Fitting a minibinder to holo-[acyl-carrier-protein] synthase

How do you cover a protein surface that is both greasy and charged? On this face of holo-[acyl-carrier-protein] synthase from Gammaproteobacteria, phenylalanines and other hydrophobic residues lie among arginines, a lysine and an exposed loop. Burying hydrocarbon is favorable, but stripping water from charges is costly, and a binder has to balance the two.

The target's sequence was: MAVIIGIGVDIVDVNRIARLLDRFGYRFLRKILVEREFKAELSERRLAAYLAKQFAAKEAVSKALGTGVRAGVGFRSIKVLRDPYGKPYVELSGQAAEQAEMLGARFIHISLSDERDFAIAYATASSMI

The starting design, a 77-residue minibinder, was: PLLEVKLHSGSGEVIEARVVPKENGELKVEMDFEDGDSMEFDDPYEAMEFLRIVVNKKSKKKAEKFIKKLRKLVKEN

The predicted pose of the binder on its target:
Amino acid sequence: MAVIIGIGVDIVDVNRIARLLDRFGYRFLRKILVEREFKAELSERRLAAYLAKQFAAKEAVSKALGTGVRAGVGFRSIKVLRDPYGKPYVELSGQAAEQAEMLGARFIHISLSDERDFAIAYATASSMI
Amino acid sequence: PLLEVKLHSGSGEVIEARVVPKENGELKVEMDFEDGDSMEFDDPYEAMEFLRIVVNKKSKKKAEKFIKKLRKLVKEN
Repeated sequence: MAVIIGIGVDIVDVNRIARLLDRFGYRFLRKILVEREFKAELSERRLAAYLAKQFAAKEAVSKALGTGVRAGVGFRSIKVLRDPYGKPYVELSGQAAEQAEMLGARFIHISLSDERDFAIAYATASSMI
Repeated sequence: PLLEVKLHSGSGEVIEARVVPKENGELKVEMDFEDGDSMEFDDPYEAMEFLRIVVNKKSKKKAEKFIKKLRKLVKEN
């Protein structure tokens, strides 16, 4: 019974994200996020923490899928969204979805956290809920 | 350009990065993106940091090679 197929973790320094957001704003944010992931007006610091969490989550999911060798898997093919209760969830498309299907990974679970200067994301890819 | 490289972002977009001299002799990095956007980094260390964040895993080795060469040029300049 192979419930867990892969796992991934990533830690991101929020200050590095914040500096690039300060310099380039939306132009930098669009290199990481797709439009469905945009969040209504946040303070500069909260936006940096949010973007750091989104980036860490995409990296963690990519690691859980073992996709580091495929150019198209990443920011666009891994969307990190929030349900009506604020719970983060993952929507796969394109090459990320194809990789998950190939592995028999039917479910992606994530957990996100941030503390002062760091954001962390943990992801599992599993055959069962 | 003194250096140039073609990389891919985490979203799969092509990034063309190049190192060029400024009017004062210092170095800057220019980047062109597949979507038509272009960015200019007057501080080469910011360009290094940006690339480490946005490039995909396949391009990480190539990006680190470019960054190493750029760091050497900045120190020698």

All the structures and binding outcomes that follow were computed, not measured. A script chose each mutation and applied it to the best sequence so far, which I will call the working design.

The first trial changed G to P at position 10, in a binder loop, and predicted affinity fell. Glycine had made a backbone-to-backbone hydrogen bond with target F75, whereas the variant could not be placed reliably. Proline restricts the backbone and lacks an amide hydrogen, so it may have disrupted that bond.

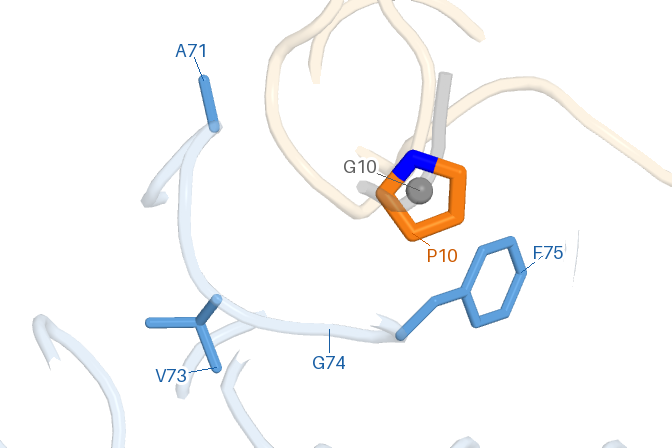
G to P at position 10, overlaid on the earlier pose, with the old residue gray, the new one orange and target A71, V73, G74 and F75 blue. Here and below, any dashes link polar atoms that lie close in one sampled model; the discussion ignores those that don't recur across predictions.

When S to D at position 11 was introduced, the modelled complex was far tighter. Serine had simply rested against target R76. Aspartate formed a salt bridge with it and hydrogen-bonded to the backbone of target F75 and R76, a natural pairing for a carboxylate. Binder G10 gave up its own hydrogen bond, so the loop apparently had a new anchor. This became the working design.

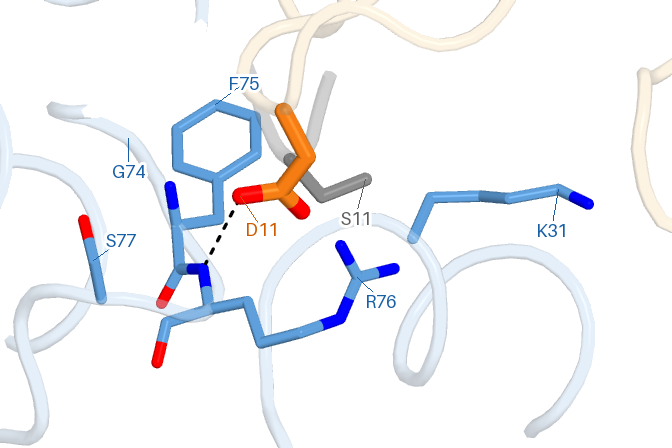
S to D at position 11, beside target G74, F75 and R76.

Next, G to P at position 10 was tried on this new background, with essentially no consequence for predicted binding. Glycine now only grazed the target loop, and proline packed against target G74 and F75. With no hydrogen bond left to lose at this position, proline was perhaps easier to tolerate, but it was not kept.

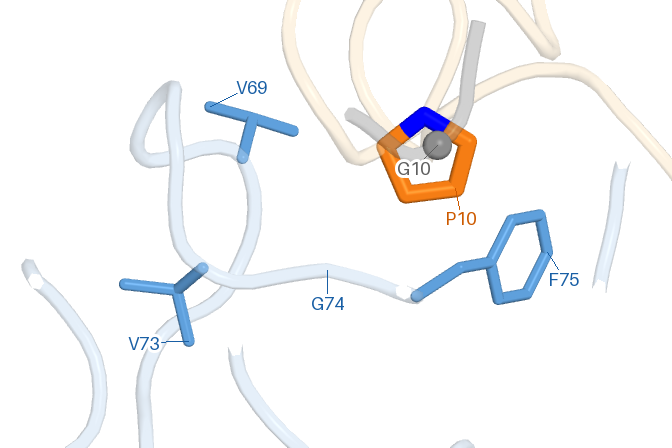
G to P at position 10, near target V69, V73, G74 and F75.

Introduce G to L at position 12, in the binder's second strand, and what came back was a steep decline in predicted binding. Glycine had just brushed target A71. Leucine met target R16 and F55, but with the binder docked differently, suggesting that the earlier arrangement had no room for it.

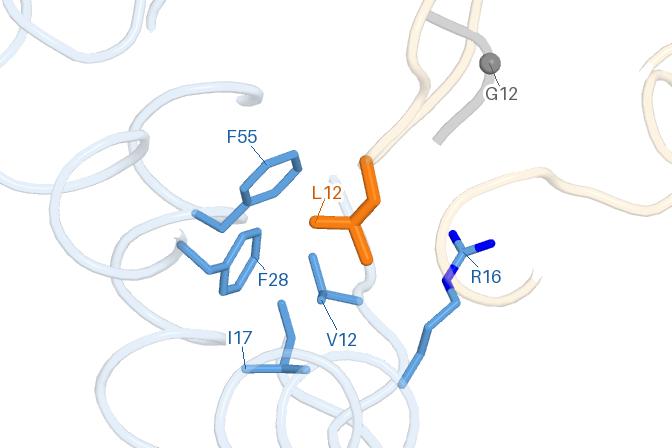
G to L at position 12, near target R16 and F55, with the old binder overlaid on the new pose.

For E to Q at position 13, the computed verdict was unfavorable. Glutamate had formed a salt bridge with target R76, while glutamine, similar in size but neutral, found no lasting partner. Binder D11 also lost its hydrogen bonds to the target backbone, so the two acids may have worked together.

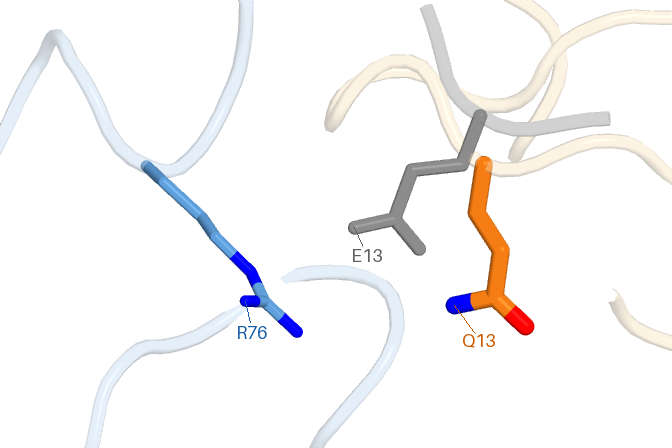
E to Q at position 13, with target R76.

Introduced into the working design, E to H at position 46 produced a loss in predicted binding. This glutamate, on the binder's first helix, had packed against target R23 and paired with its charge. Histidine kept the packing and made a hydrogen bond, probably a poor substitute for the salt bridge.

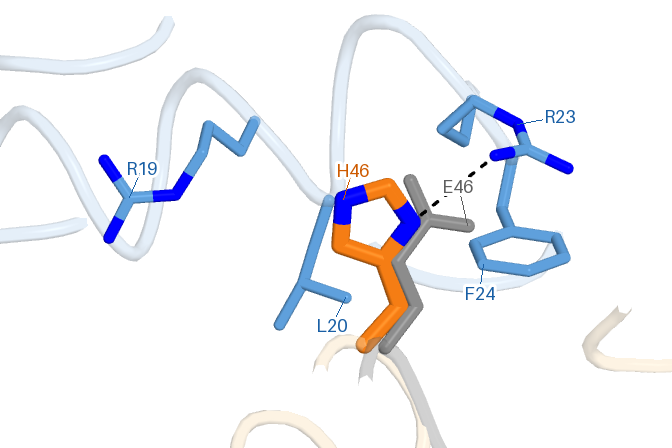
E to H at position 46, near target R19, L20, R23 and F24.

The variant with M to R at position 39, in the fourth strand, showed a large loss in computed affinity. Methionine had lain against target F24, and with arginine no dependable complex emerged. The mutation plausibly both spoiled a hydrophobic contact and brought positive charge near target R27 and K31.

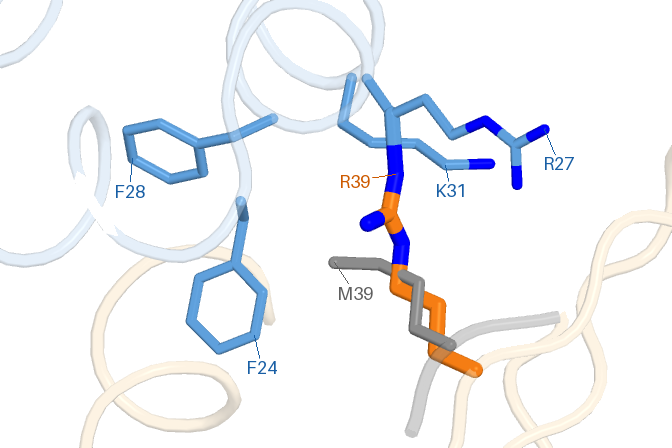
M to R at position 39, with target F24, R27, F28 and K31.

With I to F at position 53, on the first helix, the predicted complex was tighter. Isoleucine had touched target F28 and F55. Phenylalanine kept both and also reached target R16, I17 and L20, so the larger ring seemed to fill this mostly hydrophobic patch more completely. It joined D11 in the working design.

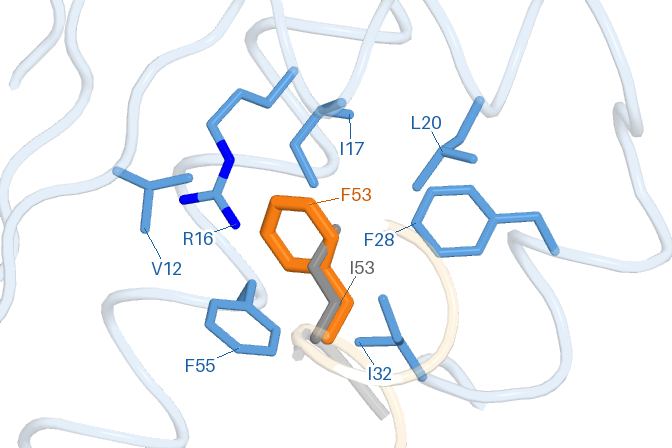
I to F at position 53, among target R16, I17, L20, F28 and F55.

Then came G to F at position 10, and the consequence for modelled binding was a large loss. Where glycine had hardly made contact, the ring packed against target F55, V69 and F75, while binder N56 came away from target R70. The contacts alone do not explain so large a drop.

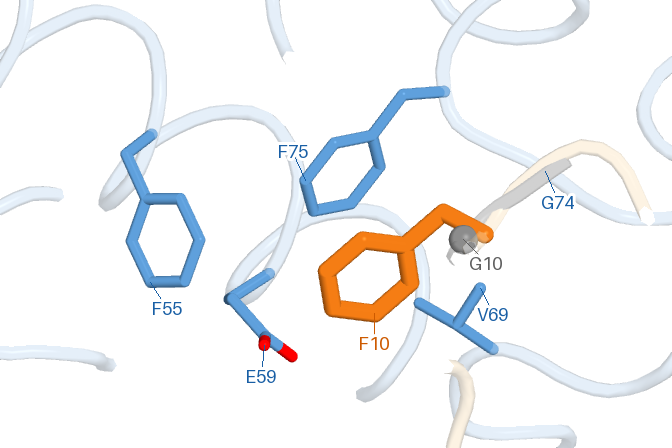
G to F at position 10, near target F55, V69 and F75.

Putting in E to Y at position 49 brought a sharp decline in expected binding. Glutamate had made a salt bridge from the first helix to target R16, which tyrosine scarcely reached. The binder shifted, and its D11 lost both hydrogen bonds to the target backbone, so the cost probably extended beyond one charge pair.

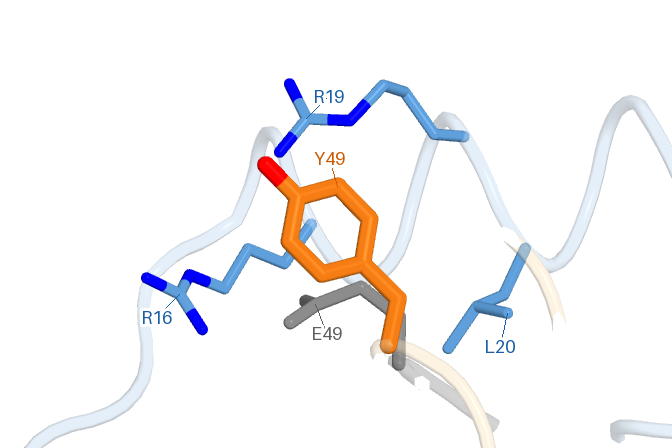
E to Y at position 49, with target R16, R19 and L20.

On M to Q at position 39, the predicted verdict was strongly unfavorable. Methionine had been packing against target F24 and R27. Glutamine still touched F24 and hydrogen-bonded to R27, but binder D11 again lost its hold on the target backbone. Since arginine had also fared badly here, the likelier common cause was the loss of a hydrophobic side chain.

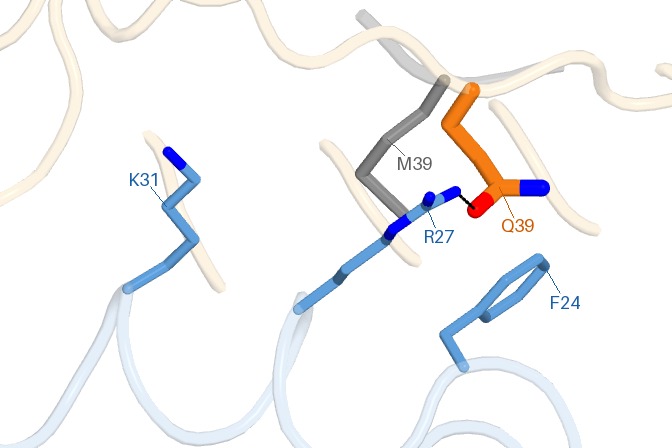
M to Q at position 39, beside target F24, R27 and K31.

Introduced into a working design that now carried D11 and F53, G to P at position 10 produced a gain in predicted binding. Proline turned a glancing contact into packing against target F75. Elsewhere, binder D35 gained a salt bridge to target K31, while binder D11 and D37 lost theirs to target R76 and R30, respectively. Proline may have stiffened an already anchored loop, though the contacts leave unclear why it helped only after F53 arrived. It was carried forward.

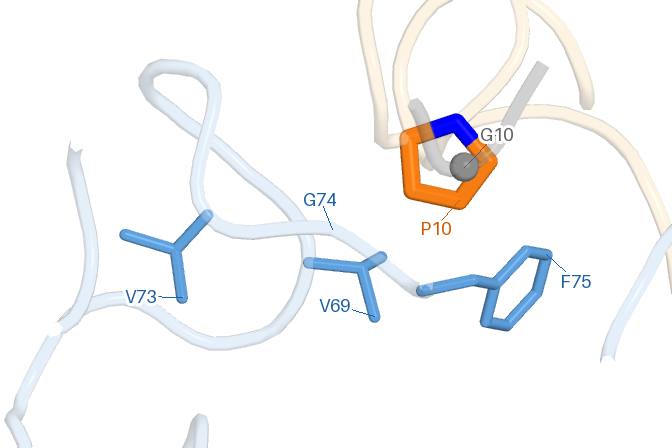
G to P at position 10, alongside target V69, V73, G74 and F75.

Changing D to F at position 37, in the fourth strand, cost a great deal of predicted affinity. Aspartate had bridged target R27 and K31, and the variant had no convincing placement. A neutral ring presumably could not replace an acid lying between two positive charges.

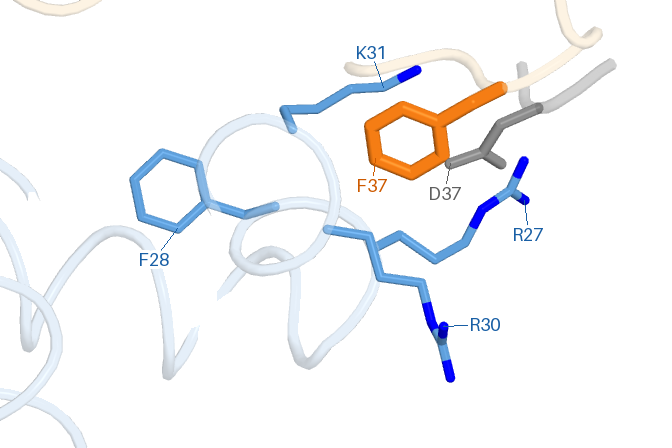
D to F at position 37, with target R27, F28, R30 and K31.

When D to E at position 35 was introduced, the modelled complex was weaker. This loop aspartate had formed salt bridges with target R30 and K31, whereas glutamate held no steady contact. The charge was unchanged, which suggests that reach and geometry mattered too.

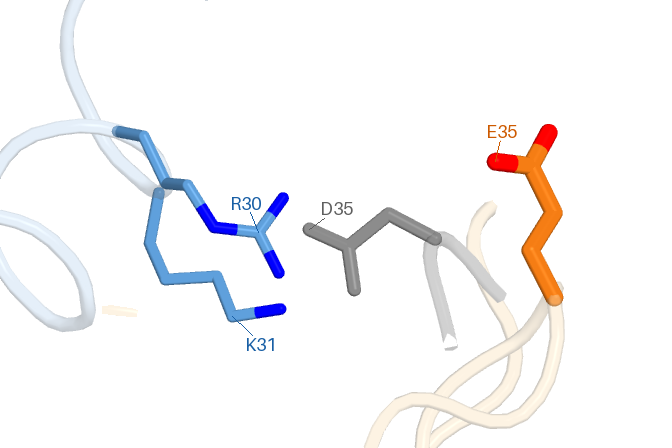
D to E at position 35, near target R30 and K31.

For D to F at position 11, the consequence was a large loss in computed binding. Aspartate had nestled against target G74, F75 and R76, hydrogen-bonding to the backbone of the latter two. Phenylalanine's side chain cannot make those bonds, which may be why the variant found no reliable pose.

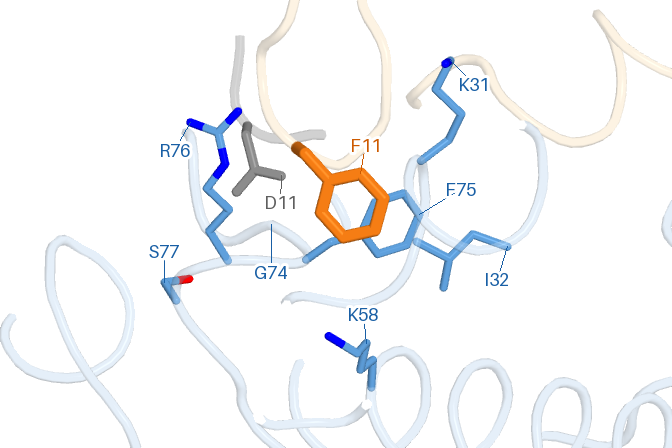
D to F at position 11, overlaid on the earlier pose, near target G74, F75 and R76.

Introducing K to V at position 57, on the second helix, gave a decline in predicted binding. Lysine had no persistent partner, and valine made a backbone-to-backbone hydrogen bond with target V69. However, binder F50 and V54 lost their packing against target F24 and F28, respectively, which may have outweighed the new contacts.

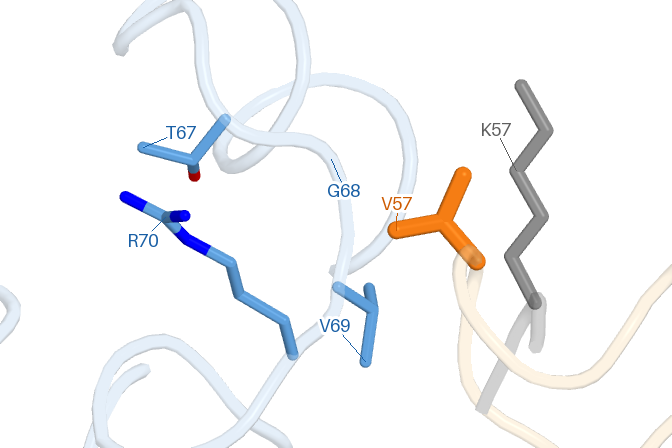
K to V at position 57, with target T67, G68, V69 and R70.

The best design overall therefore carried three mutations: G to P at position 10, S to D at position 11 and I to F at position 53. It was predicted to bind far better than the starting design, and its interface was modelled with confidence.

Its sequence was: PLLEVKLHSPDGEVIEARVVPKENGELKVEMDFEDGDSMEFDDPYEAMEFLRFVVNKKSKKKAEKFIKKLRKLVKEN

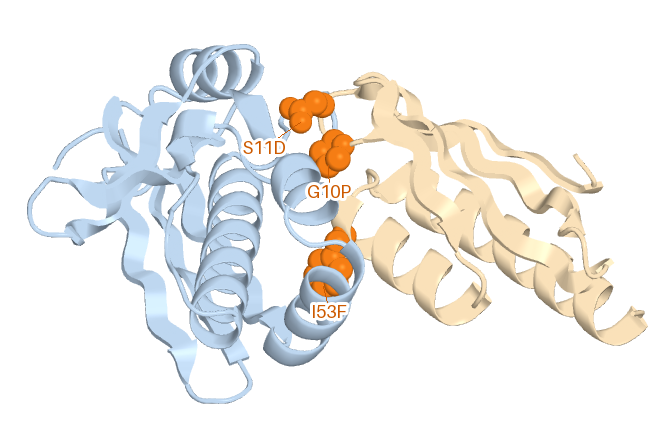
The whole final complex, with the target pale blue, the binder pale orange and the side chains that differ from the start as orange spheres.

So what did this target want? The predictions favored a hydrophobic center, with binder F53 spanning target I17, L20, F28 and F55, and a nonpolar M39 against target F24. Binder F41, F50 and V54 also packed there, though none was varied. Around that center they favored acids: binder D11 on the backbone of target F75 and R76, and binder E13, D35, D37, E46 and E49 paired with the target's arginines and K31.

They argued against removing those charges, lengthening D35, making position 39 polar, putting valine at 57, or adding a large side chain at 10 or 12. Proline at 10 was favored only once D11 and F53 were present, so a mutation rejected in one background can deserve another trial when the interface has changed.